Biochemist: The target is a DUF4440 domain-containing protein from Kurthia: MMQIYDLEMRLQDYVYDEFDQMMDEDFIEFGTIGTQYTKQDQLNAIGKESPPTERFFRVEDYEERFVDESVILVTYKTTNILTKQQALRSSIWRKKEKDWKLFFHQGTLIK

The starting binder is a nanobody: DVQLQASGGGSVQAGGSLRLSCVASQNIVEFLEMGWYRQVPGSQRERVALIDNGGTGYAGSVEGRFTISRDNAKNSIYLQMNNLKPEDSAVYYCRAGDSFGYWGQGTQVTVSS

This is the structural model for those sequences.
């Protein structure tokens, strides 16, 4: 059973309020070029009034693995629809009270 | 703290050309996916053209008419838009991607019949 698939896919919409609600306050991302981003960095980049964005990745090989009852590791492969660039992706979601929060994300380019 | 500045929009008659520019505040253009999106009011932002280390890609509606390029020395990307049509009218946004993305302010392109 894939419990957080819809949440992970909605990140591609780049909607400020959704990101603010889904991201853990301690969220960290390691970018594909060795950069590090915080939750505030991502919210600043999206912008409060930005409209939803057309999704630009195709997702394959999506898997969820429970690390424990409240922590899920997500892995998948993305293909950029226009450039065809591929990446492996991982996310860690953790449960706080009744909600799953995105705690960590990393993308690694496939050569 | 990445900031993107888009410019070059304006009004032009159908069949004309415009060139958009987007300058990043840091030396990152050569490493990231960069691109142009556009939005007509009431619609979501649609992909127009992307450039990354693997090459370029275009939406079918603009292929053959638009060309994305980058100049790493100027930390910039460009969109050359030729043979413009009224349906190309939109606010154009540049984006730099690294998992999630950074957006610039839009620049208006208006193509009249």

Where does it sit?

Structural biologist: Across strands, loops and a helix. Numbering each chain sequentially, rather than by an antibody scheme, CDR1 meets target Ile33 and Asn80, CDR2 meets target Leu82 and Thr83, and CDR3 lies around target Glu29, Thr32 and Tyr37. The framework lines the target's Pro51 to Phe56 loop. All structures and binding changes here are computed, not measured.

Biochemist: In which direction does Ile51→Leu + Gly54→Ala + Asp98→Trp push binding?

Structural biologist: Downward, by prediction. Ile51 and Gly54 only graze the target, whereas Asp98 hydrogen-bonds to target Thr32 and Tyr37. Losing that carboxylate may matter, but the mutations come together and the mutant has no reliable placement.

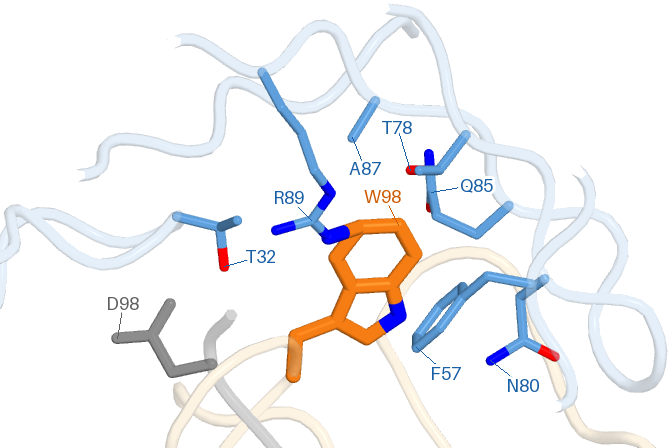
Asp98→Trp, with the old side chain gray, the new one orange, and target residues including Thr32, Phe57 and Arg89 blue. The close-ups each come from a single predicted structure, whose polar contacts are dashed; some don't hold up in repeat predictions, and the text doesn't count them.

Biochemist: Does Glu33→Lys strengthen or weaken the complex?

Structural biologist: It weakens the predicted complex. Glu33 hydrogen-bonds to target Asn80, and lysine's side chain cannot accept such a bond. That is a plausible cause, though the new contacts are uncertain.

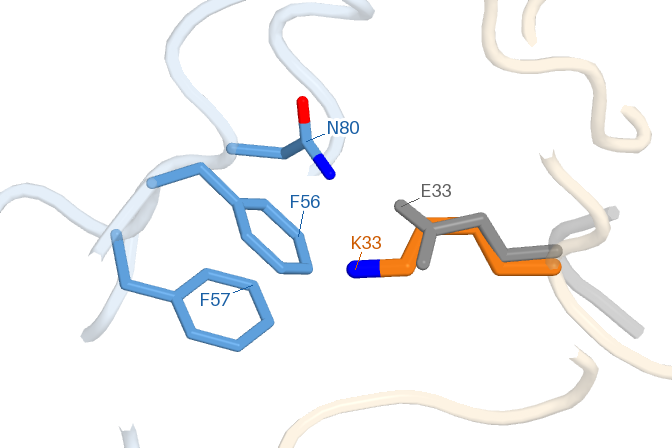
Glu33→Lys beside target Phe56, Phe57 and Asn80.

Biochemist: Does the Leu50→Ala mutant hold on more tightly?

Structural biologist: Yes, much more tightly in the model, so it becomes the parent for subsequent mutations. Both side chains rest against target Leu82. Alanine may let CDR2 settle more comfortably while keeping that contact. CDR3 also shifts: binder Phe100 leaves target Leu11, Phe19 and Phe27 for the surface around target Tyr37 and Ala45.

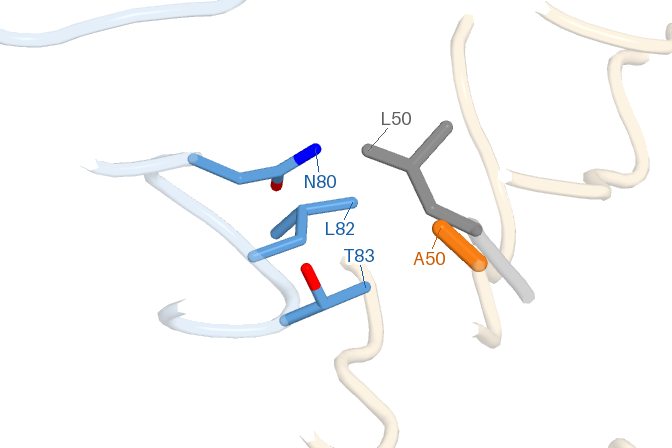
Leu50→Ala beside target Asn80, Leu82 and Thr83.

Biochemist: How does Glu33→Asp stack up against this parent?

Structural biologist: Far behind in predicted binding. The charge stays, but the hydrogen bond to target Asn80 goes, and binder Leu32 loses contact with target Thr32. Aspartate is one methylene shorter, so reach probably matters. A new backbone hydrogen bond from binder Phe100 to target Tyr14 does not compensate.

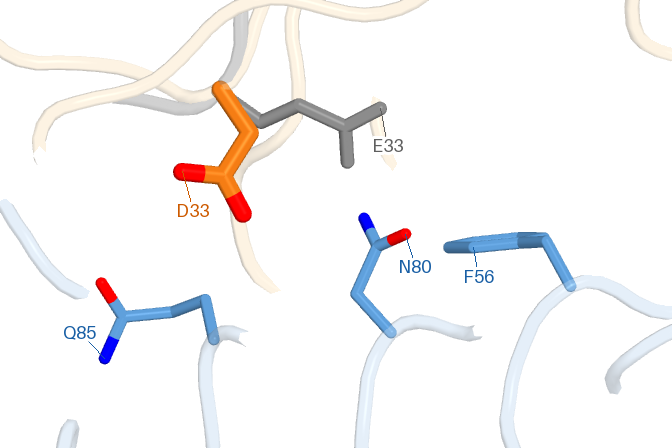
Glu33→Asp with target Phe56, Asn80 and Gln85.

Biochemist: Which way does Phe100→Asp move binding?

Structural biologist: Sharply down, as computed. The ring lies against target Tyr37, Asp41, Gln42 and Ala45. The mutant cannot be placed with confidence, but removing a hydrophobic surface and putting negative charge near target Asp41 could both hurt.

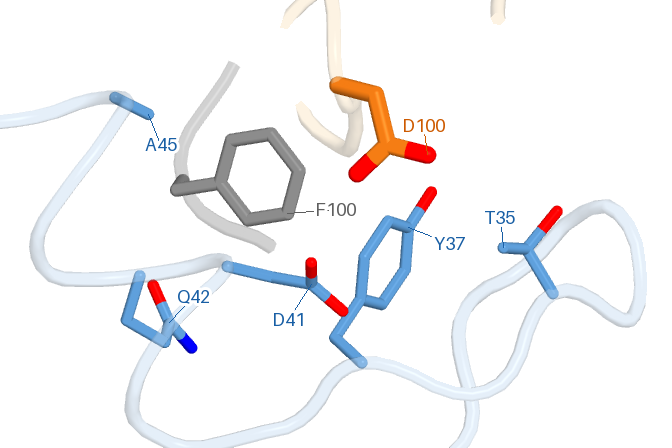
Phe100→Asp overlaid on the parent's pose, with target Tyr37, Asp41, Gln42 and Ala45.

Biochemist: Is the complex stronger or weaker with Ser99→Arg?

Structural biologist: Predicted to be weaker. Serine hydrogen-bonds to target Glu29 and Gln42. Arginine makes a salt bridge with that glutamate and reaches target His105, but binder Asp98 ends up near the same negative charge, and CDR1 loses packing against target Thr32 and Ile33. Accommodating the long side chain seems to cost more than the bridge returns.

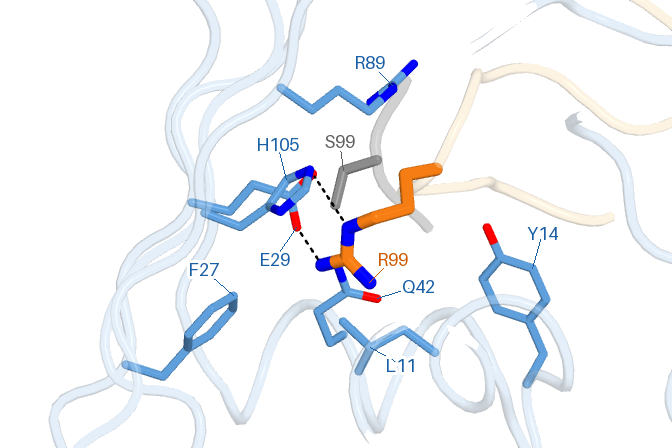
Ser99→Arg among target Tyr14, Glu29, Gln42 and His105.

Biochemist: Does Gly57→Leu tighten the grip?

Structural biologist: Seemingly not; the modelled grip loosens greatly. Glycine just brushes target Leu82, and no dependable arrangement emerges with leucine. Added bulk may crowd this edge or alter the CDR2 backbone.

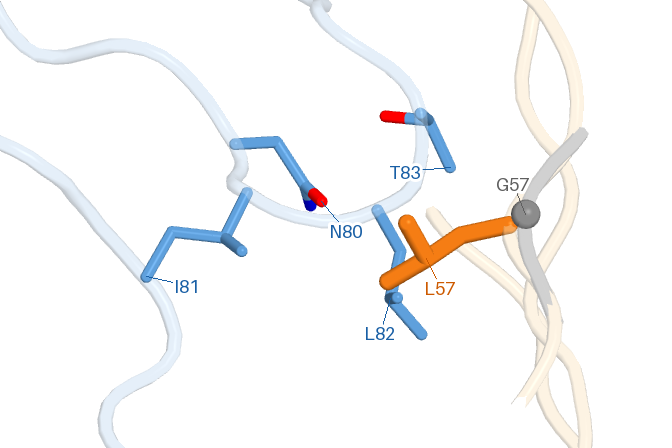
Gly57→Leu overlaid on the parent's pose, with target Ile81, Leu82 and Thr83.

Biochemist: How does Phe31→Leu + Asp52→Gln + Thr56→Ile compare with the parent?

Structural biologist: It falls behind in the predictions. Leu31 packs against target Ile33, which phenylalanine only skimmed. Gln52 keeps aspartate's hydrogen bond to target Thr83, and position 56 stays peripheral. These contacts do not explain the decline.

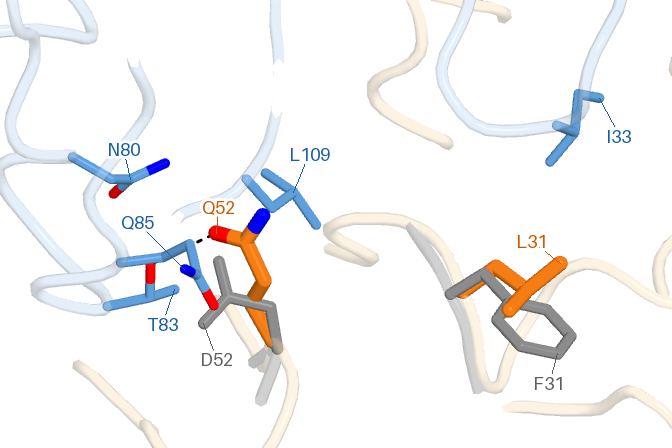
Asp52→Gln and Phe31→Leu with target Ile33, Thr83, Gln85 and Leu109.

Biochemist: Where does Ala50→Glu + Asp52→Asn + Gly101→Phe take binding?

Structural biologist: A long way down, by prediction, with no trustworthy geometry. In the parent, Ala50 meets target Leu82, Asp52 bonds to target Thr83, and Gly101 scarcely reaches target Ala45. A larger, charged residue against that leucine looks unfavorable, but its share cannot be separated out.

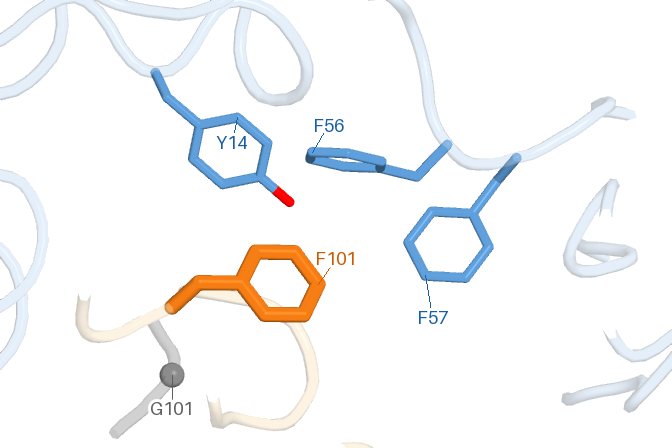
Gly101→Phe with target Tyr14, Phe56 and Phe57.

Biochemist: Does Ala50→Thr + Gly55→Tyr + Asp98→Asn strengthen or weaken the complex?

Structural biologist: It is expected to weaken it greatly. Two mutations add bulk near target Leu82 and Thr83, while the third neutralizes the group bonding to target Thr32 and Tyr37. Any could contribute, and the mutant's contacts remain unresolved.

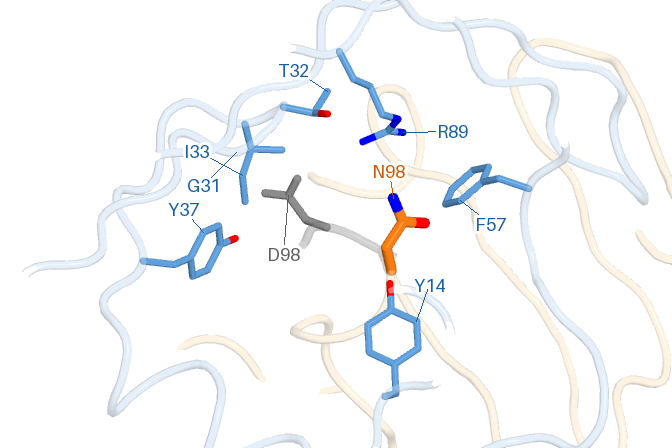
Asp98→Asn overlaid on the parent's pose, with target Gly31, Thr32 and Tyr37.

Biochemist: Does the Asp52→Met mutant hold the target more firmly?

Structural biologist: Apparently not; its predicted hold loosens. Methionine still lies against target Thr83 and Gln85 but gives up the hydrogen bond to that threonine. Binder Asp98 also loses its bond to target Tyr37. Packing alone seems a poor substitute on this polar patch.

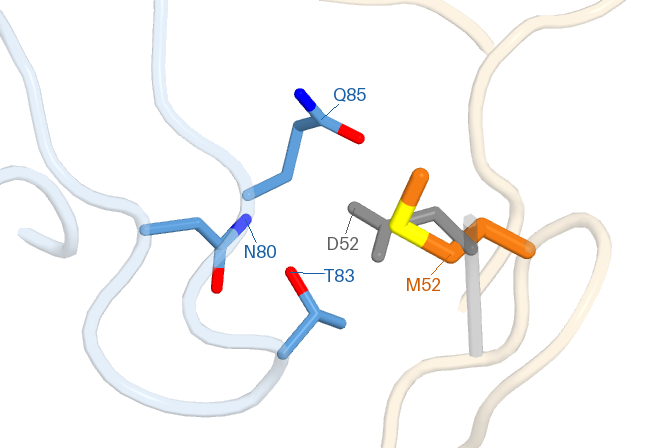
Asp52→Met beside target Asn80, Thr83 and Gln85.

Biochemist: Where does Arg95→Val stand against the parent?

Structural biologist: Far behind on computed binding. Arginine lies against target Phe56, an aromatic surface suited to its long chain and flat guanidinium group. Valine probably cannot cover it, although there is no convincing mutant pose to check.

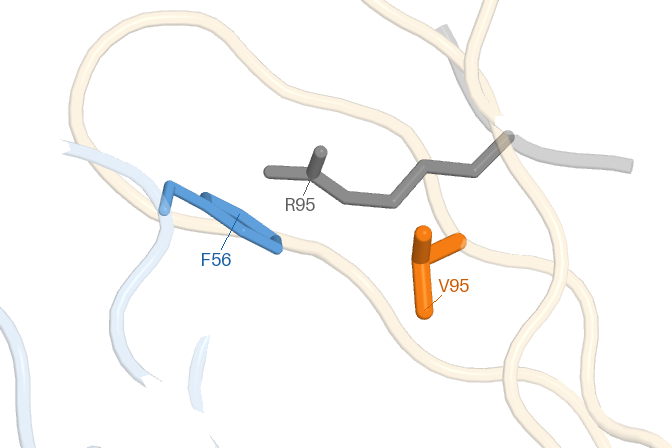
Arg95→Val with target Phe56.

Biochemist: In which direction does Glu33→Ile shift binding?

Structural biologist: Steeply downward in the model. Isoleucine packs against target Phe57 and Asn80 but loses the hydrogen bond to the latter. Together with lysine and aspartate, this suggests the position needs an acceptor with glutamate's reach.

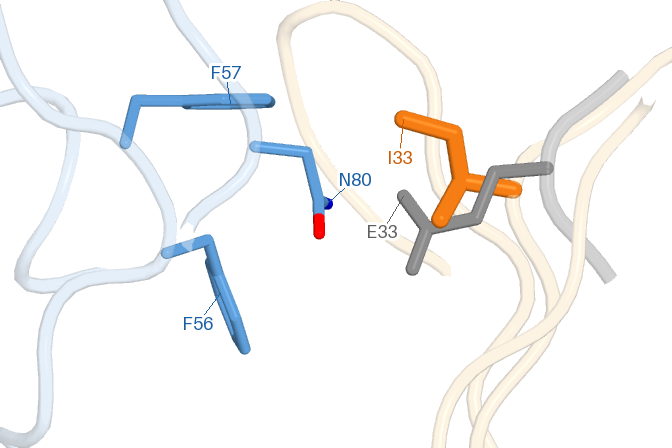
Glu33→Ile beside target Phe56, Phe57 and Asn80.

Biochemist: Does Asp52→Gln alone make the complex stronger or weaker?

Structural biologist: Much weaker, according to the prediction. Glutamine keeps the bond to target Thr83, and binder Asn53 gains one to target Gln85, so the contacts offer no explanation. Aspartate's charge or compactness may matter. The decline is milder with Phe31→Leu + Thr56→Ile alongside, suggesting that pair partly compensates.

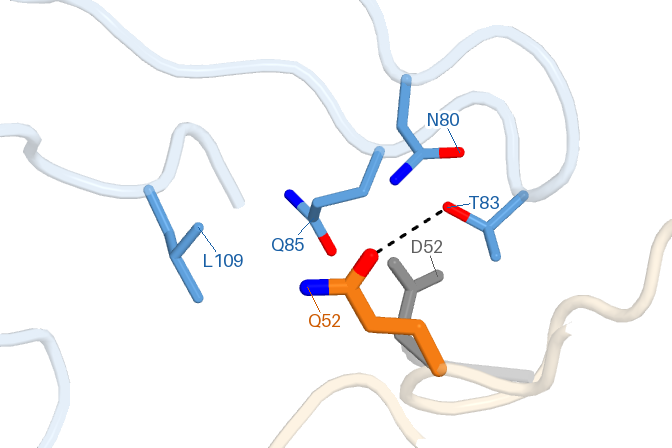
Asp52→Gln with target Asn80, Thr83, Gln85 and Leu109.

Biochemist: Does Asp52→Leu + Asp98→His + Ser99→Lys give a tighter hold?

Structural biologist: Seemingly not; the computed hold is far looser. The original residues hydrogen-bond to target Thr83, Thr32, Tyr37, Glu29 and Gln42. Replacing them together plausibly disrupts both CDR2 and CDR3, but where the mutant sits is unclear.

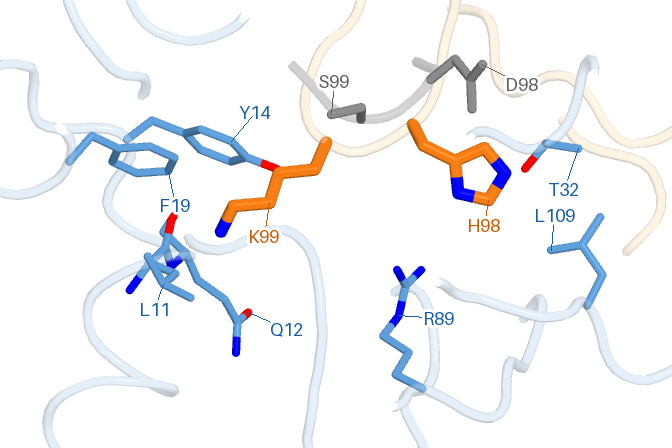
Ser99→Lys and Asp98→His overlaid on the parent's pose, with target Tyr14, Thr32 and Arg89.

Biochemist: How does Phe31→Trp + Thr56→Phe + Phe100→Tyr stack up against the parent?

Structural biologist: Ahead in predicted binding, and all three mutations are kept. Positions 31 and 56 make only glancing contact before and after. The ring at 100 keeps target Ala45 but trades target Tyr37, Asp41 and Gln42 for Tyr14, Ile46 and Pro52. Binder Tyr37 and Trp103 also gain packing against that proline, and binder Arg45 gains a backbone hydrogen bond with target Thr53. Closer engagement of this loop may outweigh packing lost at target Ile33 and Glu29, though no single mutation can take the credit.

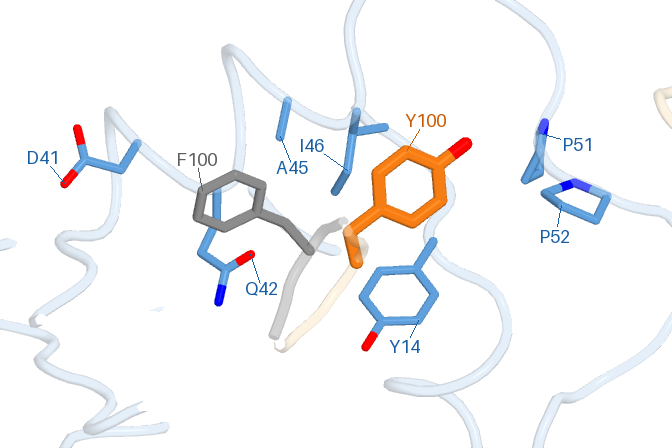
Phe100→Tyr among target Tyr14, Ala45, Ile46 and Pro52.

Biochemist: Which design comes out best overall?

Structural biologist: Phe31→Trp + Leu50→Ala + Thr56→Phe + Phe100→Tyr, with a confidently modelled interface and much better predicted binding than the start. Its sequence is: DVQLQASGGGSVQAGGSLRLSCVASQNIVEWLEMGWYRQVPGSQRERVAAIDNGGFGYAGSVEGRFTISRDNAKNSIYLQMNNLKPEDSAVYYCRAGDSYGYWGQGTQVTVSS

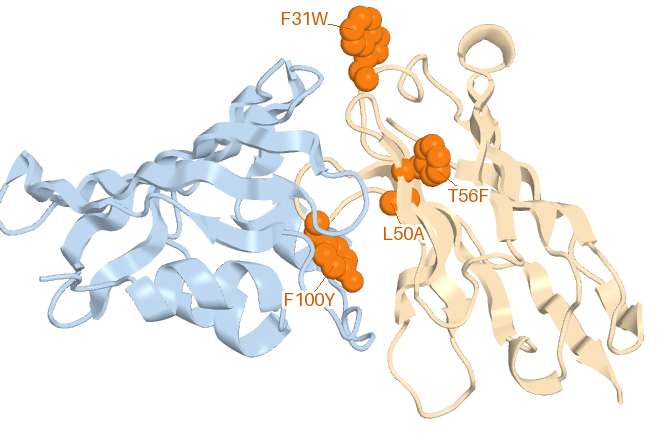
The whole complex, with the target pale blue, the binder pale orange, and side chains differing from the start as orange spheres.

Biochemist: What does this target want from a binder?

Structural biologist: The predictions favor a small side chain at binder position 50 against target Leu82, with glycine nearby at 57. They favor precisely sized polar partners: Glu33 for target Asn80, Asp52 for target Thr83, Ser99 for target Glu29 and Gln42, and probably Asp98 for target Thr32 and Tyr37, although Asp98 never changes alone. For packing, they favor Arg95 against target Phe56, an aromatic ring at 100 beside target Ala45, and framework aromatics around target Pro52.

They disfavor bulk beside target Leu82, negative charge in place of the ring at 100, and trading established hydrogen bonds for hydrophobic contact or a bulky salt bridge.